Biochemist: The target is the NTP pyrophosphohydrolase MazG putative catalytic core domain-containing protein from Oscillatoriales.

Target sequence: MNLAEYQQQAEKTYQPPSNLENSLAYITWVLGVSAKAGELSWRVTQLINESDGEMDYQTTLQIMDVMGFILWNMSQLASELKINLSDIAVSNLQKVAQLDNP

Starting binder: VSPGFQFPDPEELSAEELAEYRERVLEEIRAVVRRGEDPAELFLALVKTDLQMRVLAGEMSYSSPSERFAGLQQVAFDLLHDPDFQRLMEEARQ

The predicted pose of the binder on its target:
Amino acid sequence: MNLAEYQQQAEKTYQPPSNLENSLAYITWVLGVSAKAGELSWRVTQLINESDGEMDYQTTLQIMDVMGFILWNMSQLASELKINLSDIAVSNLQKVAQLDNP
Amino acid sequence: VSPGFQFPDPEELSAEELAEYRERVLEEIRAVVRRGEDPAELFLALVKTDLQMRVLAGEMSYSSPSERFAGLQQVAFDLLHDPDFQRLMEEARQ
């Protein structure tokens, strides 16, 4: 599955709002990104606090799930703003390449 | 947003003050939308207000900033699907 296919499938998972403008729904997706980013930090903190700090298979699955919800909220935000998720990825890689080439 | 409109912290308001504030936020949303202005700041205020109302009613709780954001997202989803809110927005745009 590529990013464009993912974005199309992610759009189907959300119950469409009635007649509301897109200008408000973007707020819900931003809130979701913040929620899941905080959850990711919390799970890393629990890993450290459980003394071994080892990245085992179960912990990897939990992180993957949270990363999936971060991606889902970002994809829904992109759809709300009428931006292709693939274009976001390409644009970001171009900027990262510039940081590596001082 | 109208000059002099105040954004108190919903966590500092009583249940009665929250209900009164909610009414003021809804009326200002209608006014802002009718003027063709962006209601986003007011919508976020409404979301924060409804979250606090659920907390005071014992219908929701949170113990971390991330859980609070999850609650805010749920309230925002509920508002976007609320027929009364949808009607307010639809009528204000006409």
């Amino acid at each position: 599955m590529n990013l464009a296919e993912y974005q199309q499938q992610a759009e189907k998972t959300y119950q469409p709002p009635s007649n509301l403008e897109n200008s408000l729904a973007y707020i819900t997706w931003v809130l979701g990104v913040s929620a899941k980013a905080g959850e990711l930090s919390w799970r890393v903190t629990q890993l450290i606090n459980e003394s071994d700090g080892e990245m085992d298979y179960q912990t990897t699955l939990q992180i993957m799930d949270v990363m999936g919800f971060i991606l889902w909220n970002m994809s829904q935000l992109a759809s709300e703003l009428k931006i292709n998720l693939s274009d976001i990825a390409v644009s970001n890689l171009q900027k990262v390449a510039q940081l590596d080439n001082p | 947003v109208s000059p002099g409109f105040q954004f108190p912290d919903p966590e500092e308001l009583s249940a009665e003050e929250l209900a009164e504030y909610r009414e003021r936020v809804l009326e200002e949303i209608r006014a802002v939308v009718r003027r063709g202005e962006d209601p986003a700041e007011l919508f976020l205020a409404l979301v924060k207000t409804d979250l606090q109302m659920r907390v005071l009613a014992g219908e929701m709780s949170y113990s971390s900033p991330s859980e609070r954001f999850a609650g805010l997202q749920q309230v925002a989803f509920d508002l976007l699907h609320d027929p009364d809110f949808q009607r307010l927005m639809e009528e204000a745009r006409q």

Structural biologist: All structures and binding outcomes here are computed, not measured.

Biochemist: The first step combines Q73→F and M89→F. Binder Q73, on helix 3, touches target T28, L31 and G32 and hydrogen-bonds to the T28 backbone and target N73. On helix 4, M89 touches target L20. What happens?

Structural biologist: Predicted affinity falls sharply, and no reliable complex emerges. Phenylalanine cannot make the glutamine's hydrogen bonds, a plausible cause, though either mutation could be responsible.

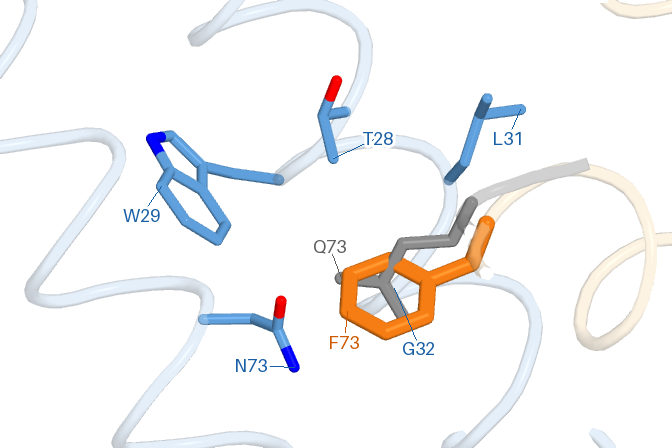
Q73→F near target T28, L31, G32 and N73, with the old side chain gray, the new one orange and target residues blue. Dashes in these pictures mark polar contacts in a single prediction; the text follows the consensus of the predictions, so the two can differ.

Biochemist: What about L80→Y, replacing a helix 3 leucine that rests against target L20 and A25?

Structural biologist: It is predicted to diminish binding. Tyrosine adds target P17 and L24 and a hydrogen bond to S23, but binder E90 loses its bond to target N19. The larger ring may nudge neighbouring parts out of position.

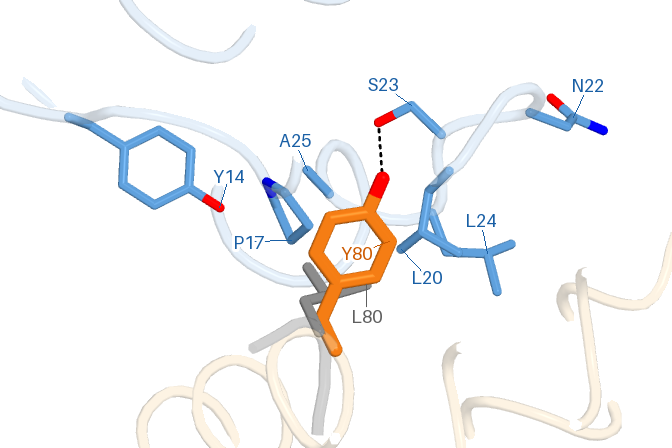
L80→Y among target P17, L20, S23, L24 and A25.

Biochemist: Next come S66→M and F77→Y on helix 3. The serine touches target A35 and G38, and the phenylalanine target Y14, T28 and W29.

Structural biologist: The modelled interface deteriorates. Methionine reaches target G38, E39 and W42, while tyrosine keeps only Y14. Binder A76 also leaves target T28, and E90 loses its N19 bond, so the longer side chains may disturb the fit.

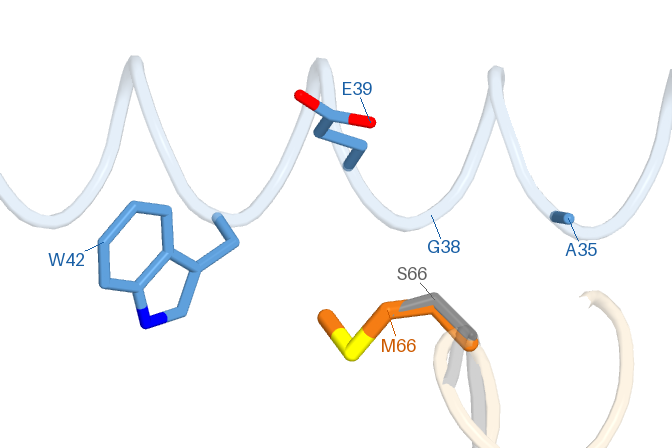
S66→M beside target A35, G38, E39 and W42.

Biochemist: And F69→Y with E90→N? F69, on helix 3, covers target L31, S34 and A35, while E90, on helix 4, hydrogen-bonds to target N19.

Structural biologist: The pair is predicted to boost binding and becomes the incumbent. Tyrosine covers the same patch, and asparagine bonds to the N19 backbone. A shorter, neutral side chain may suit that loop, which carries the acidic E21, but neither mutation can take sole credit.

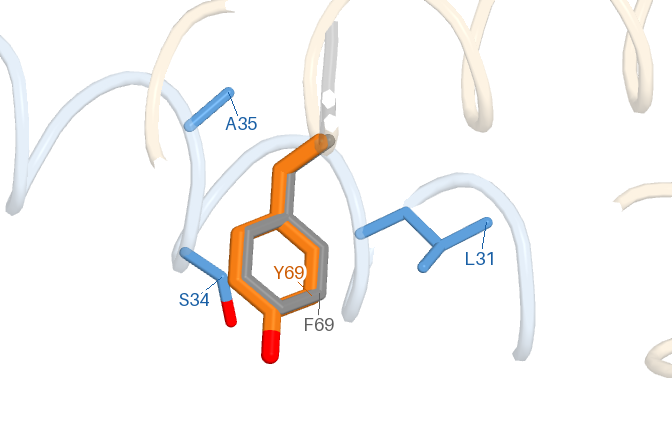
F69→Y against target L31, S34 and A35.

Biochemist: On that incumbent, how do A76→G and F77→Q fare? Both original helix 3 residues touch target T28, and F77 also meets Y14 and W29.

Structural biologist: They are expected to hurt badly here. The binder has no dependable placement, so there are no contacts to explain the result.

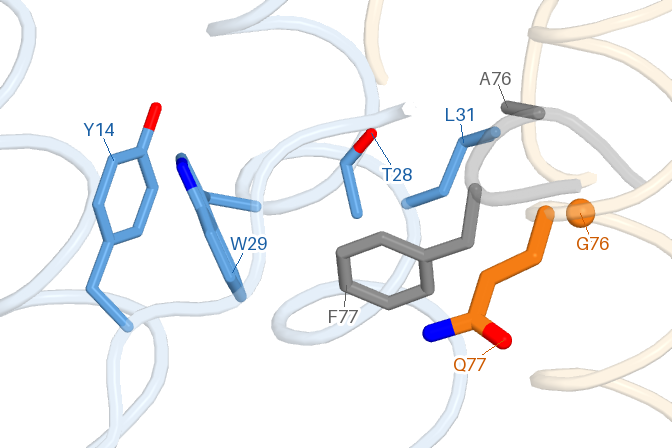
F77→Q and A76→G near target Y14, T28, W29 and L31.

Biochemist: Consider Y69→N with H81→F. Y69 covers target L31, S34 and A35. H81, on helix 3, touches target Y14 and P17 and hydrogen-bonds to the Q15 backbone.

Structural biologist: This is predicted to be strongly deleterious. Asparagine misses L31, and phenylalanine touches only target P16 and P17, without the hydrogen bond. Binder L80 shifts from target L24 to L20, and N90 loses its N19 bond. Lost hydrophobic cover and lost polar anchoring probably both contribute.

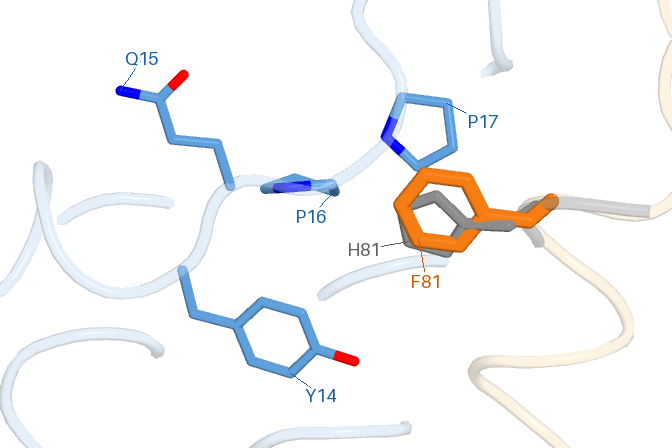
H81→F beside target Y14, Q15, P16 and P17.

Biochemist: How about Y69→W, over that same target L31 patch, with N90→L, replacing the partner of the target's N19 backbone?

Structural biologist: Predicted affinity falls. Tryptophan touches the same residues as tyrosine, and leucine meets N19 but cannot hydrogen-bond through its side chain. Binder L80 and M89 lose target L24 and L20, respectively, suggesting a looser fit along that edge.

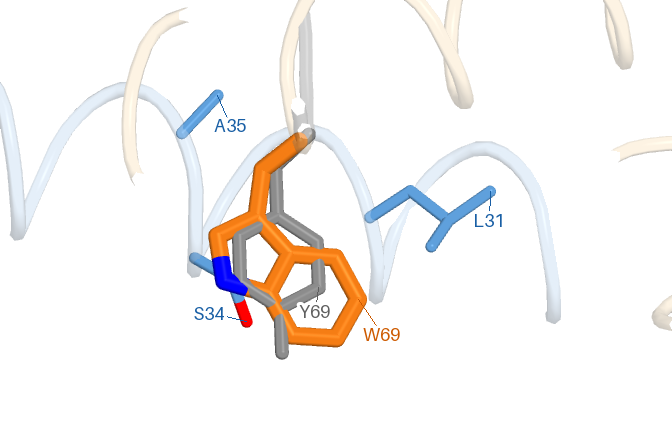
Y69→W over target L31, S34 and A35.

Biochemist: Now A15→V with F77→Q. A15, on helix 1, has no lasting target contact, while F77 lies against target Y14, T28 and W29.

Structural biologist: The modelled interface improves, making this the incumbent. Glutamine gives up W29 but hydrogen-bonds to both Y14 and T28, whose hydroxyl groups plausibly suit an amide. Valine makes no lasting contact either. Since F77→Q also appears in the unfavourable pairing with A76→G, context seems to matter.

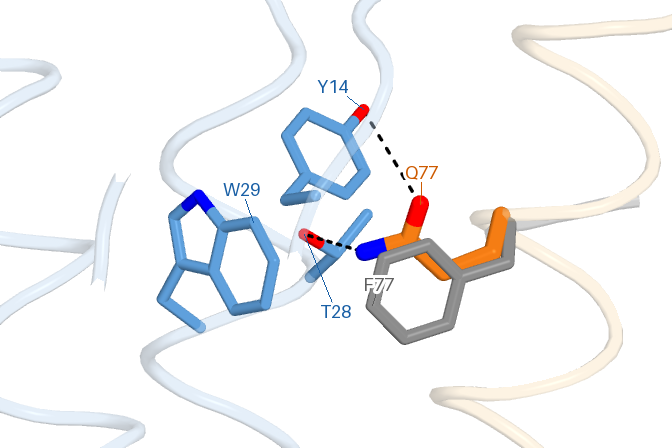
F77→Q near target Y14, T28 and W29.

Biochemist: What follows from Y69→F with F85→W? Y69 covers target L31, S34 and A35, and F85, on helix 4, touches target L24.

Structural biologist: The combination is expected to hurt. Both new rings keep those partners, but binder N90 loses its bond to the target's N19 backbone. Tryptophan's bulk might displace helix 4, or the tyrosine hydroxyl might matter; this step cannot separate them.

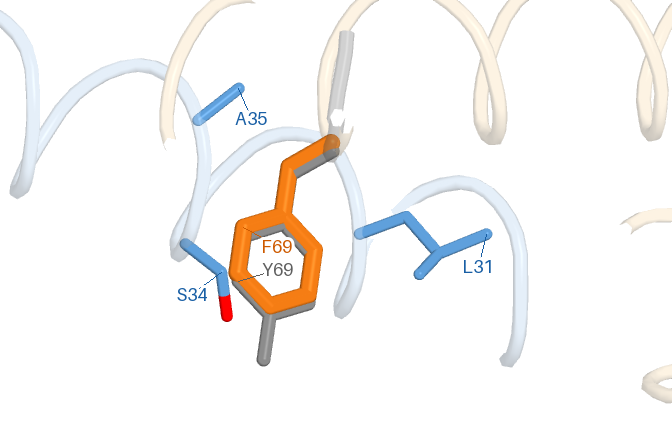
Y69→F against target L31, S34 and A35.

Biochemist: And Y21→Q, at a helix 1 position with no persistent target contact?

Structural biologist: It is predicted to be neutral, and the incumbent stays. Glutamine does not engage the target either, which probably explains the indifference.

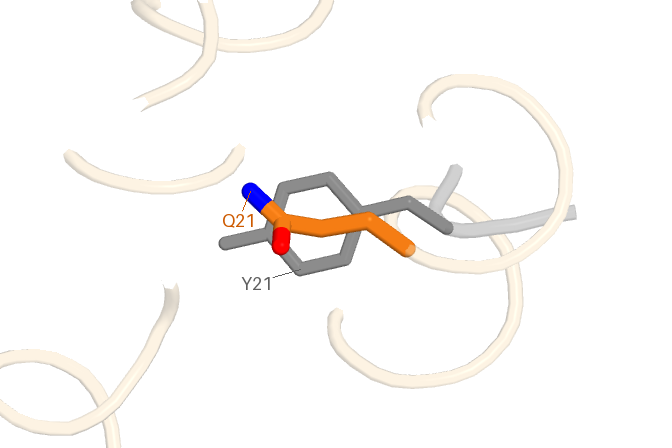
Y21→Q, with no target residue close enough to draw.

Biochemist: Q77→F restores the original residue, replacing the glutamine that hydrogen-bonds to target Y14 and T28. What does that do?

Structural biologist: The reversal is predicted to diminish binding. Phenylalanine regains target W29 but forfeits the hydrogen bonds. This isolates position 77: with V15 present, glutamine is preferred, apparently because polar pairing outweighs the extra aromatic contact.

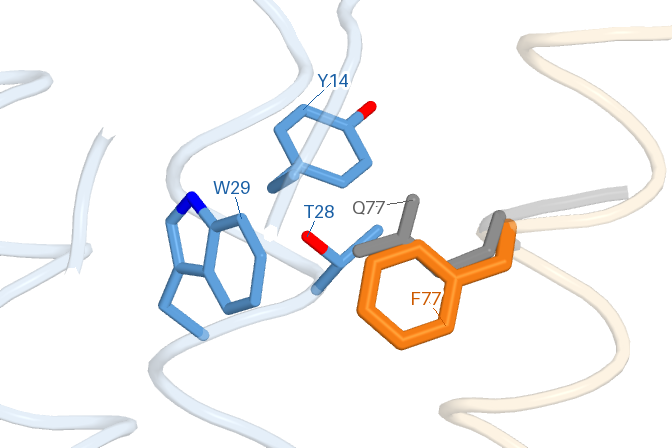
Q77→F near target Y14, T28 and W29.

Biochemist: Take Y69→A with Q86→R. The tyrosine spans target L31, S34 and A35, and Q86, on helix 4, touches target L20.

Structural biologist: The modelled interface deteriorates severely. Alanine falls short of L31, arginine touches target P17 in place of L20, and binder Q77 separates from target Y14. As with asparagine at 69, uncovering L31 is a likely cost, though arginine may add to it.

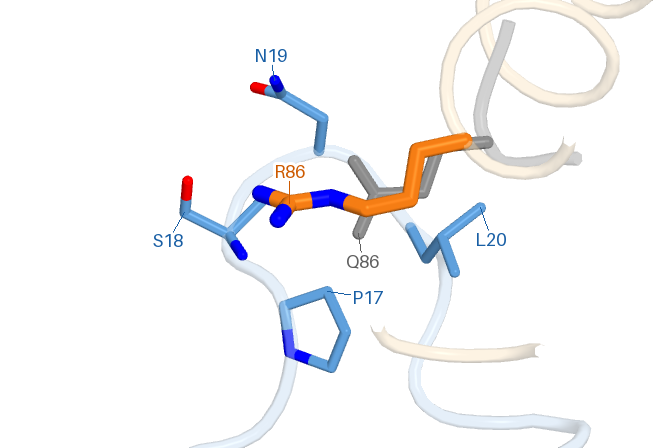
Q86→R beside target P17, S18, N19 and L20.

Biochemist: What about H81→N and F85→N? H81 meets target Y14, P17 and the Q15 backbone, while F85 leans on target L24.

Structural biologist: Predicted affinity drops steeply. N81 retains only P17, N85 has no lasting partner, and binder M89 loses target L20. Asparagine seems too short to stand in for histidine and too polar to cover a leucine.

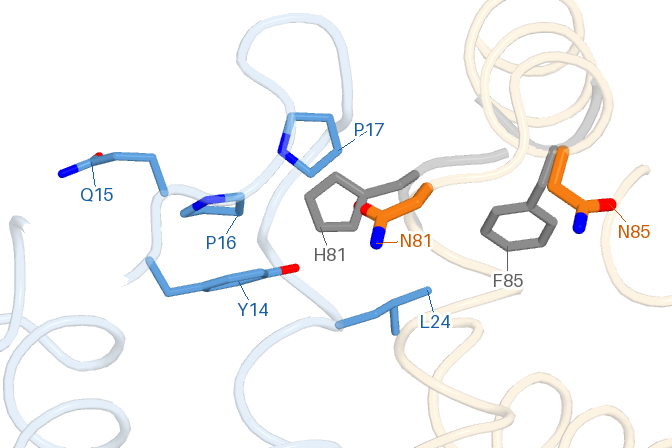
H81→N and F85→N near target Y14, Q15, P16, P17 and L24.

Biochemist: Then there is A76→G alone, removing the methyl group that touches target T28.

Structural biologist: It is predicted to be beneficial and joins the incumbent. Glycine only grazes T28. It usually destabilises helices, but here it might let helix 3 settle closer. Yet this design differs from the unfavourable A76→G and F77→Q variant only by V15, away from the interface. The contacts do not explain that contrast, so the gain may depend heavily on context.

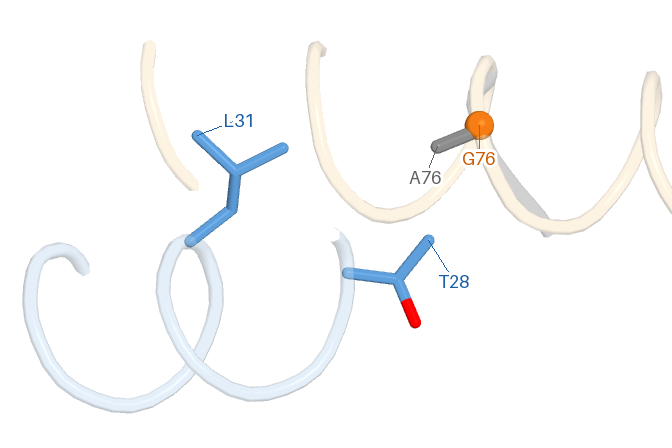
A76→G beside target T28 and L31.

Biochemist: On helix 2, A40 just brushes target L24, Y26 and I27, and F43 rests on L24 and I27. How do A40→D and F43→R fare?

Structural biologist: They are expected to hurt greatly, leaving no credible binding arrangement. Placing charges against this hydrophobic patch is probably costly, although their separate effects are unknown.

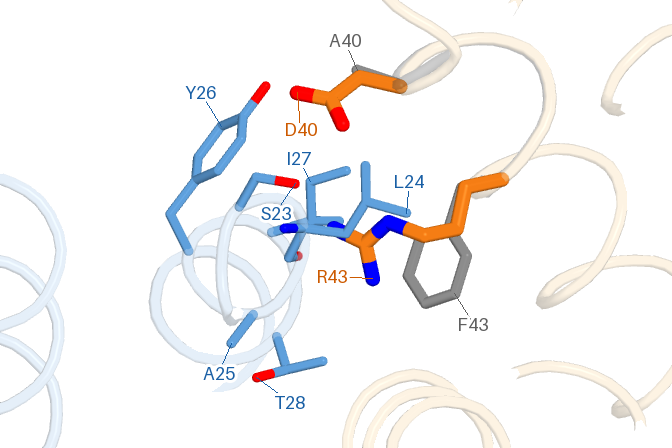
F43→R and A40→D overlaid on the earlier design's pose, near target L24, Y26 and I27.

Biochemist: And Q73→L with L80→M? Binder Q73 hydrogen-bonds to the target's T28 backbone and N73, and L80 now touches target A25.

Structural biologist: A large fall in affinity is predicted, with no trustworthy complex. Methionine is a fairly conservative replacement, so suspicion rests on leucine, which cannot make the glutamine's hydrogen bonds. That remains an inference.

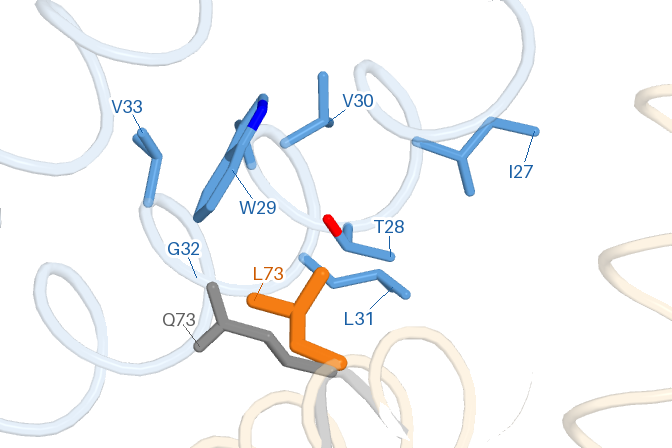
Q73→L overlaid on the earlier design's pose, near target T28, L31 and G32.

Biochemist: Q73→H replaces that same hydrogen-bonding glutamine, and comes with R93→F. Binder R93, on helix 4, forms a salt bridge with target E21.

Structural biologist: These are predicted to diminish binding drastically, and the placement is again uncertain. Histidine can hydrogen-bond but may lack glutamine's reach and geometry, while phenylalanine cannot form a salt bridge. Either could be decisive.

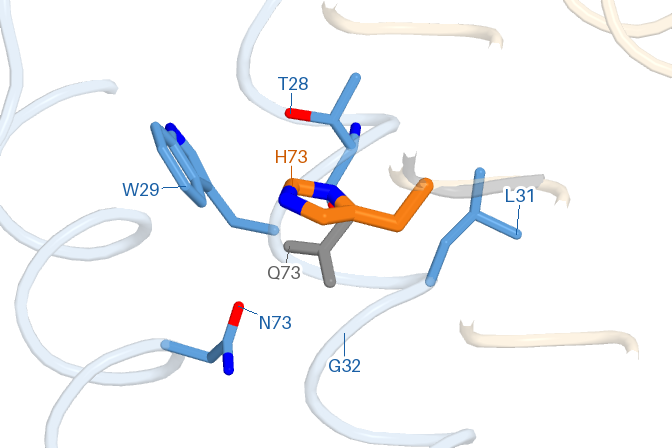
Q73→H overlaid on the earlier design's pose, near target T28, L31, G32 and N73.

Biochemist: What about Y69→A with Q77→I? Y69 covers target L31, S34 and A35, and Q77 hydrogen-bonds to target Y14 and T28.

Structural biologist: The modelled interface deteriorates sharply. Alanine keeps only A35, and isoleucine only T28, without hydrogen bonds. Helix 3 probably suffers from losing both hydrophobic cover and polar anchoring.

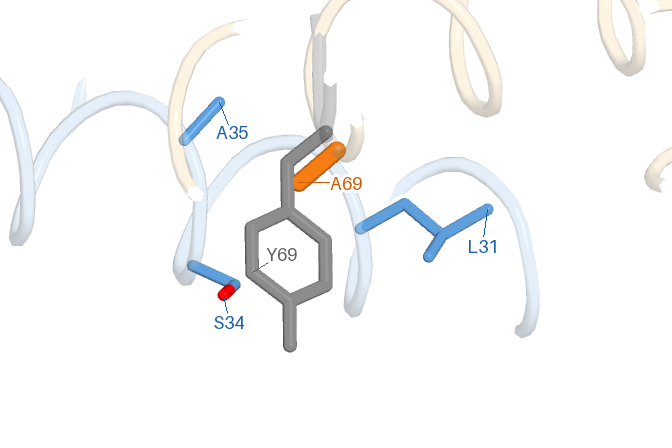
Y69→A near target L31, S34 and A35.

Biochemist: Which design comes out best overall?

Structural biologist: The incumbent carrying A15→V, F69→Y, A76→G, F77→Q and E90→N. Its predicted binding is far better than the starting design's, and its interface is modelled with confidence.

Final binder: VSPGFQFPDPEELSVEELAEYRERVLEEIRAVVRRGEDPAELFLALVKTDLQMRVLAGEMSYSSPSERYAGLQQVGQDLLHDPDFQRLMNEARQ

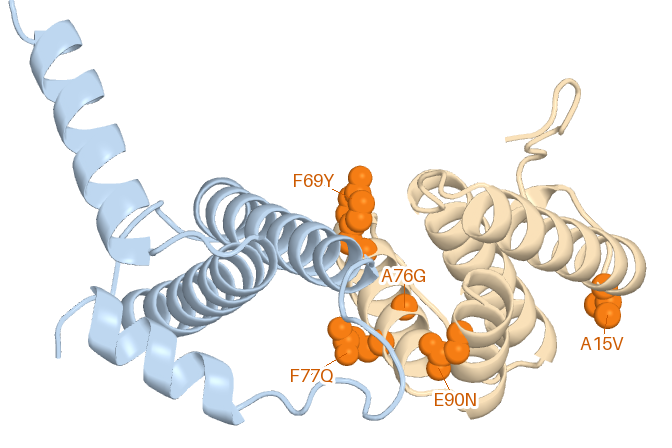
The final complex, with the target pale blue, the binder pale orange and side chains that differ from the start as orange spheres.

Biochemist: So what does this target want from a binder?

Structural biologist: The predictions favor a helix 3 that combines hydrophobic cover with well-placed polar groups. That means an aromatic at 69, tyrosine in the best design, over target L31; glutamine at 73 for the target's T28 backbone and N73; glutamine at 77 for target Y14 and T28; and histidine at 81 for the target's Q15 backbone. Leucine is preferred to tyrosine at 80, and glycine suits 76, at least alongside V15 and Q77.

Around that helix, the favored design keeps binder F43, L72, F85 and M89 against the target's hydrophobic L20, L24, I27 and L31, with binder N90 bonding to the N19 backbone and R93 pairing with target E21.

The predictions argue against replacing Q73, shrinking residue 69, putting charged or small polar groups against target L24 and I27, or adding bulk merely to gain contacts. Most of those warnings come from paired mutations, so they are less certain than the individually tested preferences at 76, 77 and 80.